Mutations in a nanobody designed against a Cu(I)-responsive transcriptional regulator

Target, the Cu(I)-responsive transcriptional regulator of Pseudohongiella nitratireducens: MSMINIGEAARQSGVSAKMLRHYEQIGLIEPATRSDSGYRLYTPAAISTLIFIRHARDLGFSTAQISDLLHLRNDPQRASSEVKSVAEDHLQELHEQQQRLTQMISMLQEMISQCPGGNNPDCAILKKIDSMEAS

Starting nanobody (both chains numbered sequentially): QVQLQESGGGLVQAGGSLRLSCAASGSIFILGRLGWYRQAPGKQRELVAAILSSSRTKYANSVKGRFTISRDNAANTVYLQMNSLKPEDTAVYYCNVGKTGIDGSATDYWGQGTQVTVSS

Co-folded model of the target and the binder:
């Protein structure tokens, strides 16, 4: 038998049952086929899809990007340029995040360097966080 | 269940403009491919424009630069702005929502269609 329940699907795919239900709820994937008794049933193709989603999440793709990738993955008439474009946009987003992380690291390093530590209540880190202004 | 209803079709002179609307019954699938297709008498249904979950758009070569697809998630509506219409654009226009099944299957939801007629 090639069909399995949600618990086994979660175990085989590495996607928790809670997350699998969430993906259905938000419309990332259509709801699974149900047994006559109402239990969700999953095929090997479904497990492959869940693994793909997990790997795409590990690369930081947004839910909307994953939806587009799933559509392209299942479209035999896809153009490779469409897939490349999704990946290029994501790479640009990752570069922007890297720049923001670098800035945050530098700010924290400076705050930490100005804090004497120890048992004294006077702390540059807390003072700086209290006084930070949005641009 | 998604039910789709098109509106905005009609008769227009060549060079004119129309704006098609497609409203979902209660909601539209935000994570899905939204599209407009058209079918002229004796021809196969063809993709006109699509807007993806990430807001990327695709257009048939015959309509690029003249048609614009957009979505309004708050109104559960997808639009097709059609400018510089030609007699060749005469067709029944169908709204489509494409969803991916977990098994890799495609599920498509279709509206009933709206007639667009462009007179010379």
């Amino acid at each position: 038998m090639s069909m399995i329940n949600i618990g086994e699907a979660a175990r085989q795919s590495g996607v928790s049952a809670k997350m699998l239900r969430h993906y259905e709820q938000i419309g990332l994937i259509e709801p699974a086929t149900r047994s006559d008794s109402g239990y969700r049933l999953y095929t090997p193709a479904a497990i492959s899809t869940l693994i793909f989603i997990r790997h795409a999440r590990d690369l930081g793709f947004s839910t909307a990007q994953i939806s587009d990738l799933l559509h392209l993955r299942n479209d035999p008439q896809r153009a490779s340029s469409e897939v490349k474009s999704v990946a290029e946009d994501h790479l640009q987003e990752l570069h922007e995040q890297q720049q923001r992380l670098t800035q945050m690291i530098s700010m924290l390093q400076e705050m930490i360097s100005q804090c004497p530590g120890g048992n004294n209540p006077d702390c540059a880190i807390l003072k700086k966080i209290d006084s930070m202004e949005a641009s | 269940q998604v039910q789709l209803q098109e509106s905005g079709g009609g008769l227009v002179q060549a060079g004119g403009s129309l704006r098609l609307s497609c409203a979902a019954s209660g909601s539209i699938f935000i994570l899905g491919r939204l599209g407009w297709y058209r079918q002229a008498p004796g021809k196969q249904r063809e993709l006109v424009a699509a807007i993806l979950s990430s807001s990327r758009t695709k257009y048939a070569n015959s309509v690029k630069g003249r048609f614009t697809i957009s979505r309004d998630n708050a109104a559960n509506t997808v639009y097709l702005q059609m400018n510089s219409l030609k007699p060749e654009d005469t067709a029944v226009y169908y709204c489509n929502v494409g969803k991916t099944g977990i098994d890799g299957s495609a599920t498509d939801y279709w509206g009933q269609g709206t007639q667009v007629t462009v007179s010379s």

All structures and outcomes described here were computed by structure prediction, and binding was never measured.

(1) The nanobody mutations R56K/D103W were predicted to be strongly deleterious, leaving the starting design as the parent. In CDR2, R56 had formed a salt bridge with target D89, hydrogen-bonded to the S85 backbone and touched V86. D103 in CDR3 had only grazed target T43, A45 and A46. The candidate could not be placed reliably, and neither mutation could be singled out.

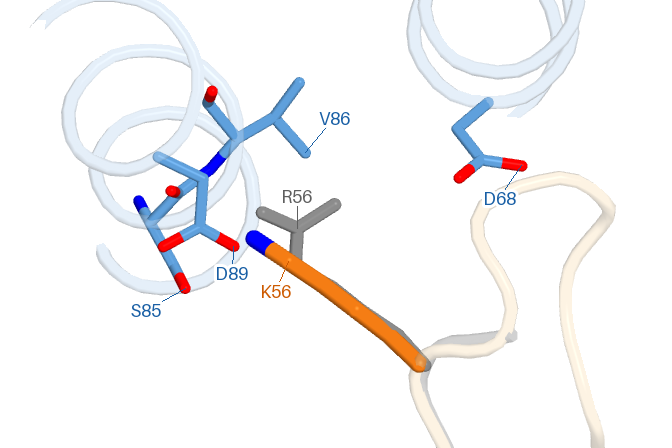
R56K overlaid on the parent's pose near target D68, S85, V86 and D89, with the old side chain gray, the new one orange and target residues blue. Dashes in these pictures mark polar contacts in a single prediction; the text follows the consensus of the predictions, so the two can differ.

(2) K99Y in CDR3 came out behind in the prediction and was dropped. The parent's lysine lay against target E30 and hydrogen-bonded to the G27 backbone. No dependable pose emerged with tyrosine, perhaps because a flexible, positive side chain suits the neighborhood of a glutamate better than a neutral ring.

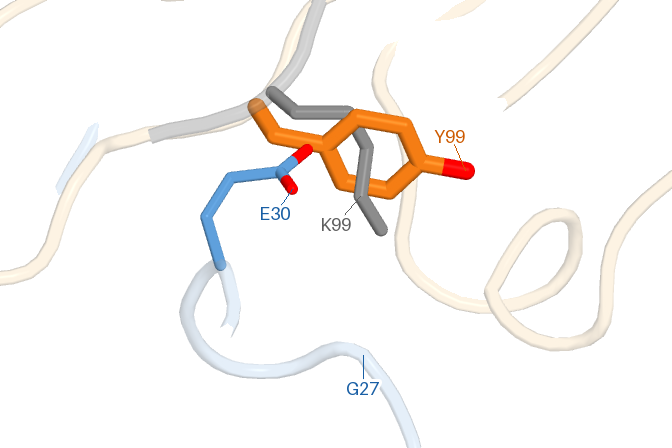
K99Y with target G27 and E30.

(3) I102Q/Y109F, both in CDR3, was predicted to be neutral and was not kept. I102 had occupied a largely hydrophobic patch of target I29, Y42, A46, T49 and L50, whereas glutamine touched only A32 and A46. Phenylalanine, lacking a hydroxyl, lost the Y109 hydrogen bond to target E30. Gains elsewhere, including a hydrogen bond from nanobody R33 to target H71, may have offset these losses.

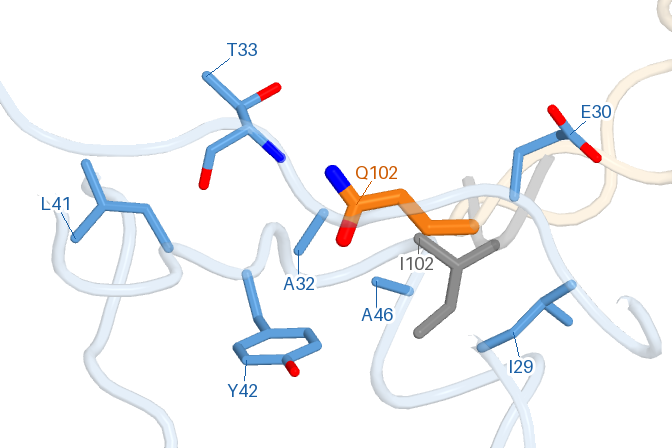
I102Q with target I29, A32, Y42 and A46.

(4) K99G/I102V was expected to hurt and was discarded. Glycine removed the side chain that had met target E30, and valine shortened the one in the hydrophobic patch. The pose was uncertain. A cost from losing K99 would agree with candidate 2, although the mutations were not separated.

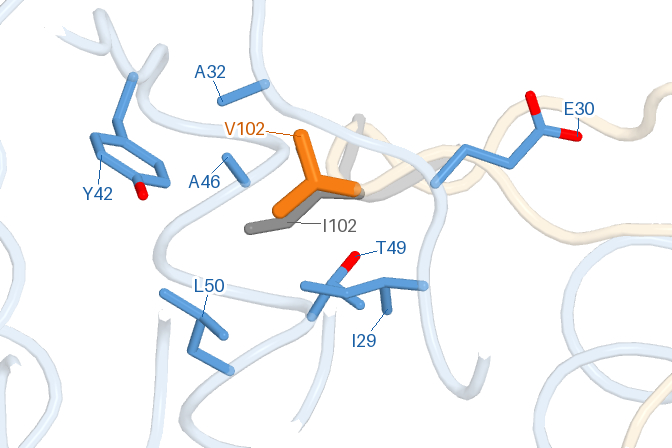
I102V with target I29, Y42, A46, T49 and L50.

(5) R33N/L52V fell far behind the parent in the prediction. R33 in CDR1 had rested against target H71, and L52 in CDR2 against D68 on the same helix. The shorter replacements may have failed to reach that helix, but the model gave no trustworthy arrangement in which to check.

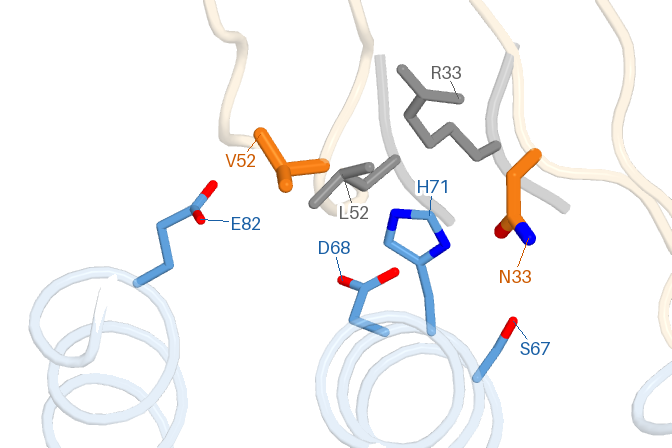
R33N/L52V overlaid on the parent's pose near target S67, D68 and H71.

(6) S54D in CDR2 was expected to hurt severely and was rejected. The serine had hydrogen-bonded to target D68 through both backbone and side chain. The candidate had no reliable pose, plausibly because aspartate replaced a hydroxyl donor with a negative charge beside another carboxylate.

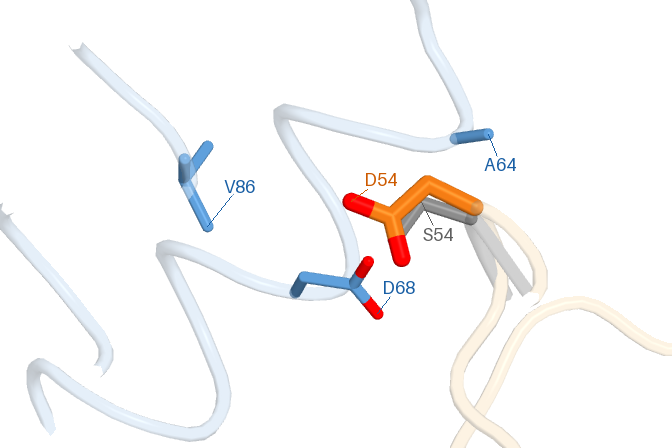
S54D with target A64, D68 and V86.

(7) The prediction for S53A/D103Q was strongly deleterious, and the parent stood. In CDR2, S53 had touched target A64 and hydrogen-bonded to S67 and, through its backbone, to D68. Alanine removed its hydroxyl, while glutamine removed the charge of D103. Both candidates altering D103 had now lost a defined pose, which that residue's slight contacts did not explain.

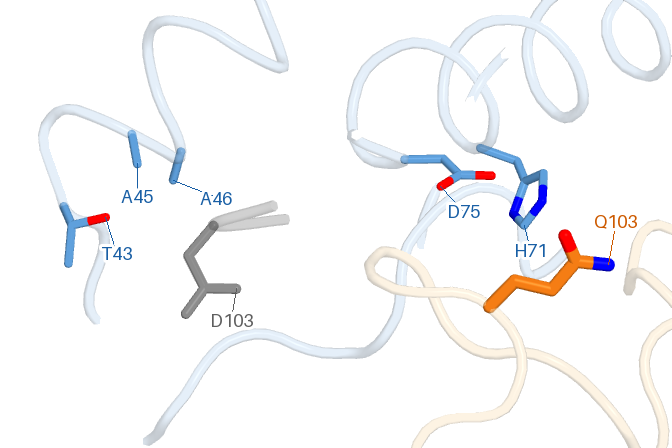
D103Q overlaid on the parent's pose near target T43, A45 and A46.

(8) G104T in CDR3 came out far behind in the prediction and was set aside. The glycine had only brushed target T49 and N74, yet the threonine candidate could not be positioned with confidence. The loop may need a backbone shape that glycine adopts easily, or lack room for a branched side chain.

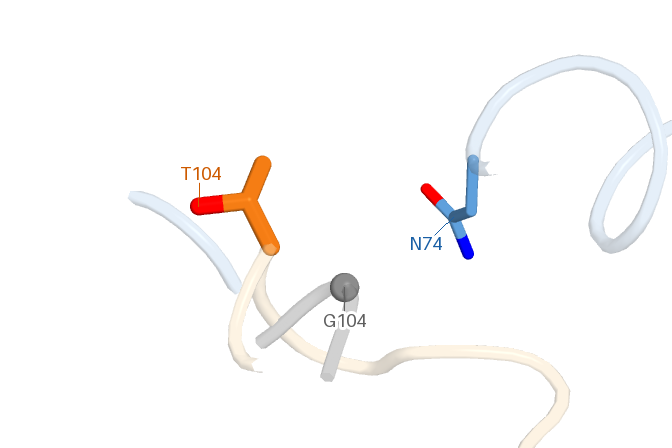
G104T with target N74.

(9) L31W/R56T was predicted to be deleterious and was not retained. L31 in CDR1 had nestled among target I26, G27, L28, T63 and A64, where tryptophan may be too bulky. Threonine also could not reproduce the R56 salt bridge to target D89. With the pose unresolved, the share of each mutation remained unknown.

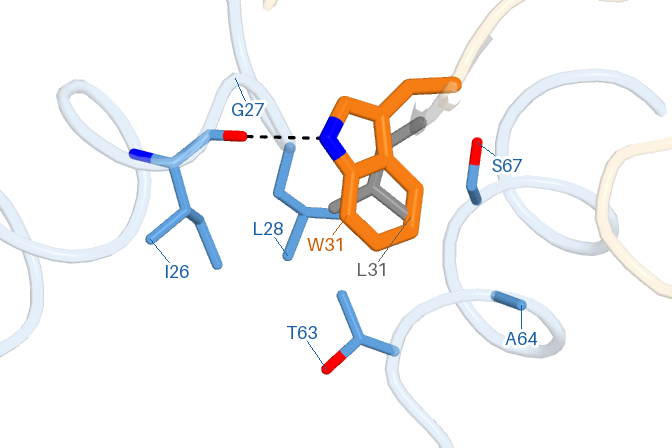
L31W with target I26, G27, L28, T63 and A64.

(10) S54T/S105T was expected to help and became the parent. T54 kept the hydrogen bonds to target D68 and added close contact with A64, Q65 and D68, suggesting that its methyl group filled space while its hydroxyl stayed engaged. Position 105 in CDR3 had no consistent target contact before or after. T54 was thus the likelier contributor, though it was not tested alone.

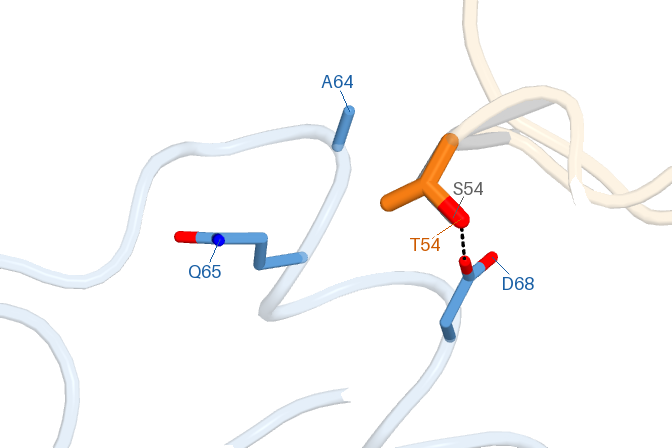
S54T with target A64, Q65 and D68.

(11) K58R in CDR2 made no appreciable difference in the prediction, so lysine stayed. K58 had formed a salt bridge with target E82, and the broader guanidinium group of arginine bridged both D75 and E82. The added charge pairing brought no evident advantage.

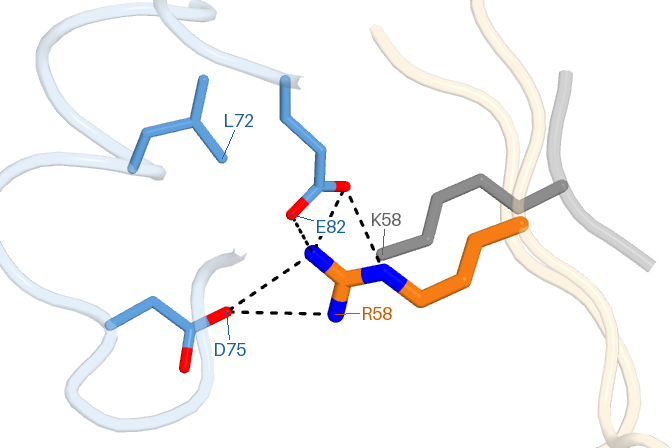
K58R with target D75 and E82.

(12) L31Q was expected to hurt and was not adopted. Glutamine hydrogen-bonded to target T63 and the A64 backbone, but lost the leucine's contacts with I26 and S67. The new polar bonds apparently did not repay the loss of a nonpolar fit at this site.

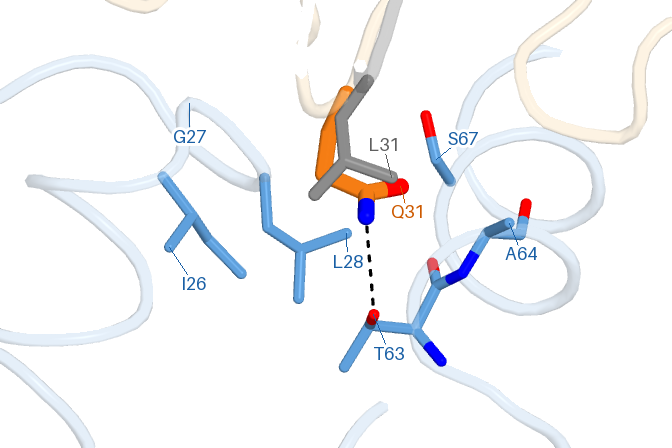
L31Q with target I26, L28, T63, A64 and S67.

(13) I102V/T107E, both in CDR3, came out level with the parent in the prediction and was not carried forward. Valine still touched target I29, A32, Y42 and A46, but no longer T49 or L50. E107 brought a like charge against target E30, which threonine had hardly reached, and nanobody K99 lost its hydrogen bond to G27. This tolerance of valine pointed toward K99G as the problem in candidate 4, albeit on a different parent.

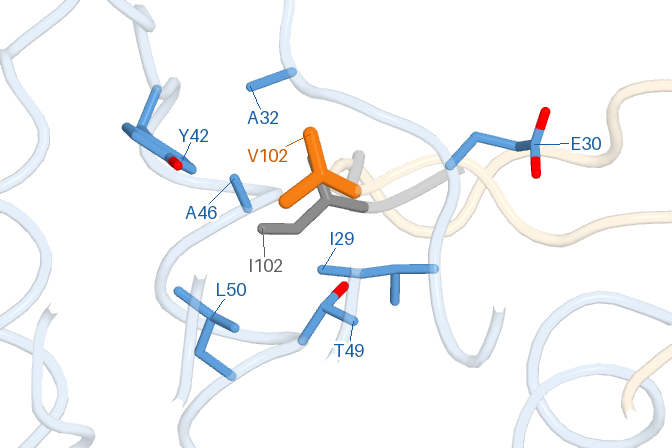
I102V with target I29, A32, Y42, A46, T49 and L50.

(14) T100I in CDR3 was predicted to be beneficial and gave the next parent. Isoleucine preserved the backbone-to-backbone hydrogen bond with target E30 and newly pressed against L70, H71 and N74. Covering this helix face with a larger nonpolar side chain probably accounted for the gain, which came despite the loss of the salt bridge from nanobody K58 to target E82.

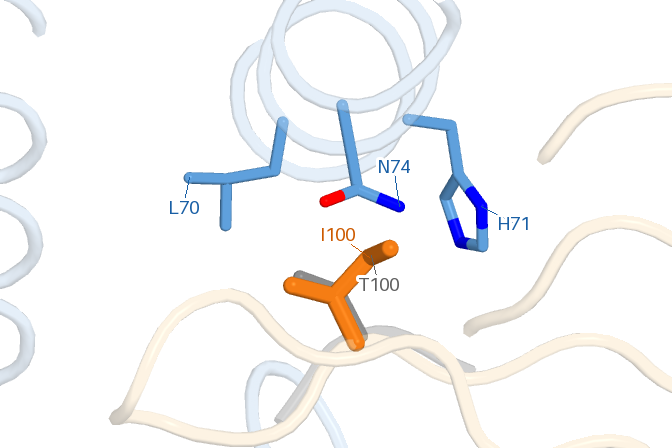
T100I with target L70, H71 and N74.

(15) K58R/T107R came out ahead in the prediction, and both mutations were kept. Where K58 had only skimmed target Q77 and E82, arginine formed salt bridges with D75 and E82. R107 settled against target E30, and nanobody R56 gained a salt bridge with D68. Added positive charge plausibly suited these acidic surfaces. K58R alone had been neutral, so the benefit could reflect R107, the restored bridge to E82, or both.

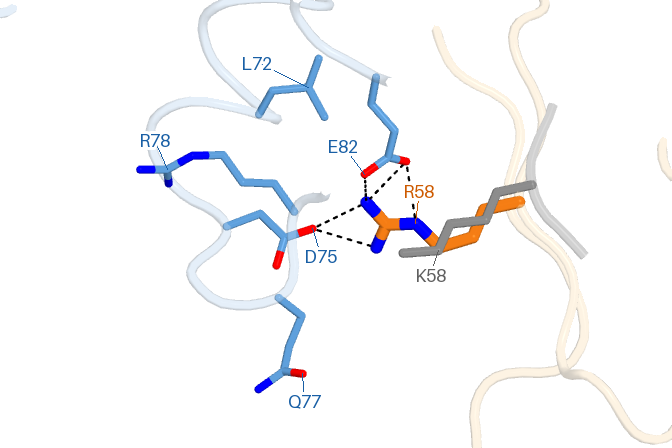
K58R with target D75, Q77, R78 and E82.

(16) S53A/R56L was predicted to be neutral, leaving the parent unchanged. Alanine lost the hydrogen bond to target S67 but kept its A64 contact and backbone bond to D68. Leucine gave up the salt bridges to target D68 and D89 and leaned on E82 instead, while nanobody L31 picked up contacts with S67. Neither original side chain appeared essential in this parent, which cast further suspicion on the D103 mutations in candidates 1 and 7.

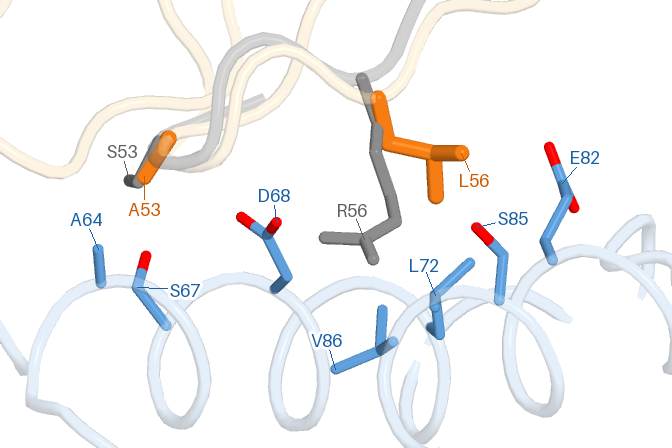
S53A/R56L with target A64, S67, D68, E82, S85 and V86.

(17) G98E at the start of CDR3 was expected neither to help nor to hurt, and glycine was retained. Glutamate kept the backbone hydrogen bond to target H71 and added a side-chain hydrogen bond and close contact with it. The loss of the salt bridge from nanobody R56 to target D68 may have canceled that gain.

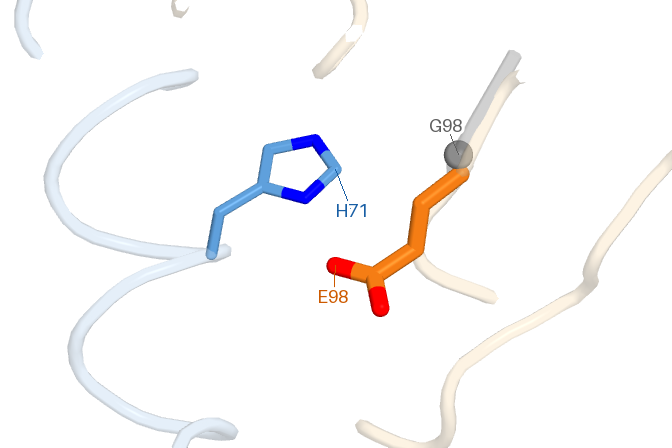
G98E with target H71.

The best design was candidate 15, carrying S54T/K58R/T100I/S105T/T107R. It came out far ahead of the starting nanobody in the prediction, with moderate confidence in its modelled interface.

Final nanobody: QVQLQESGGGLVQAGGSLRLSCAASGSIFILGRLGWYRQAPGKQRELVAAILSTSRTRYANSVKGRFTISRDNAANTVYLQMNSLKPEDTAVYYCNVGKIGIDGTARDYWGQGTQVTVSS

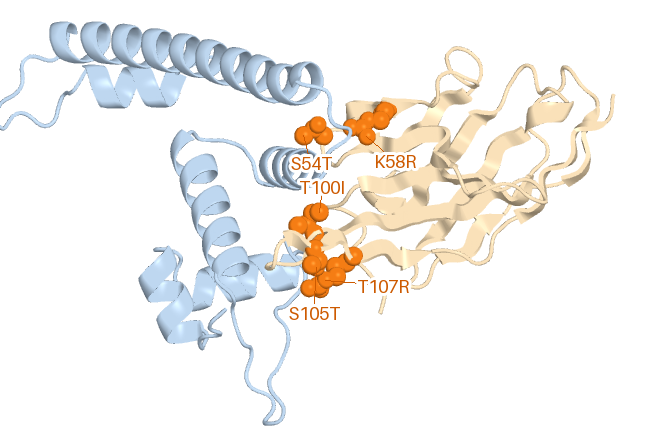
The final complex, with the target pale blue, the nanobody pale orange and side chains that differ from the start as orange spheres.

For this target, the predictions favored aliphatic contacts flanked by hydrogen bonds and positive charge. At nanobody position 100 they favored isoleucine against target L70, H71 and N74, the only gain traced to a single mutation. They also favored leucine at 31 beside target I26 and L28, and a small hydroxyl side chain at 54, apparently best as threonine, for target D68. Lysine at 99 and arginine at 107 suited the region around target E30, and arginine at 58 suited D75 and E82, although the arginines helped only as a pair in these candidates. Nanobody S53, R56, I102 and Y109 made clear contacts but tolerated replacement in some combinations.

The predictions disfavored a negative charge at 54, glutamine at 31, tyrosine at 99 and threonine at 104. Evidence from paired mutations also argued, less firmly, against tryptophan at 31, glycine at 99, replacing D103, and shortening R33 and L52 together. Extra hydrogen bonds or salt bridges did not by themselves ensure a better predicted outcome.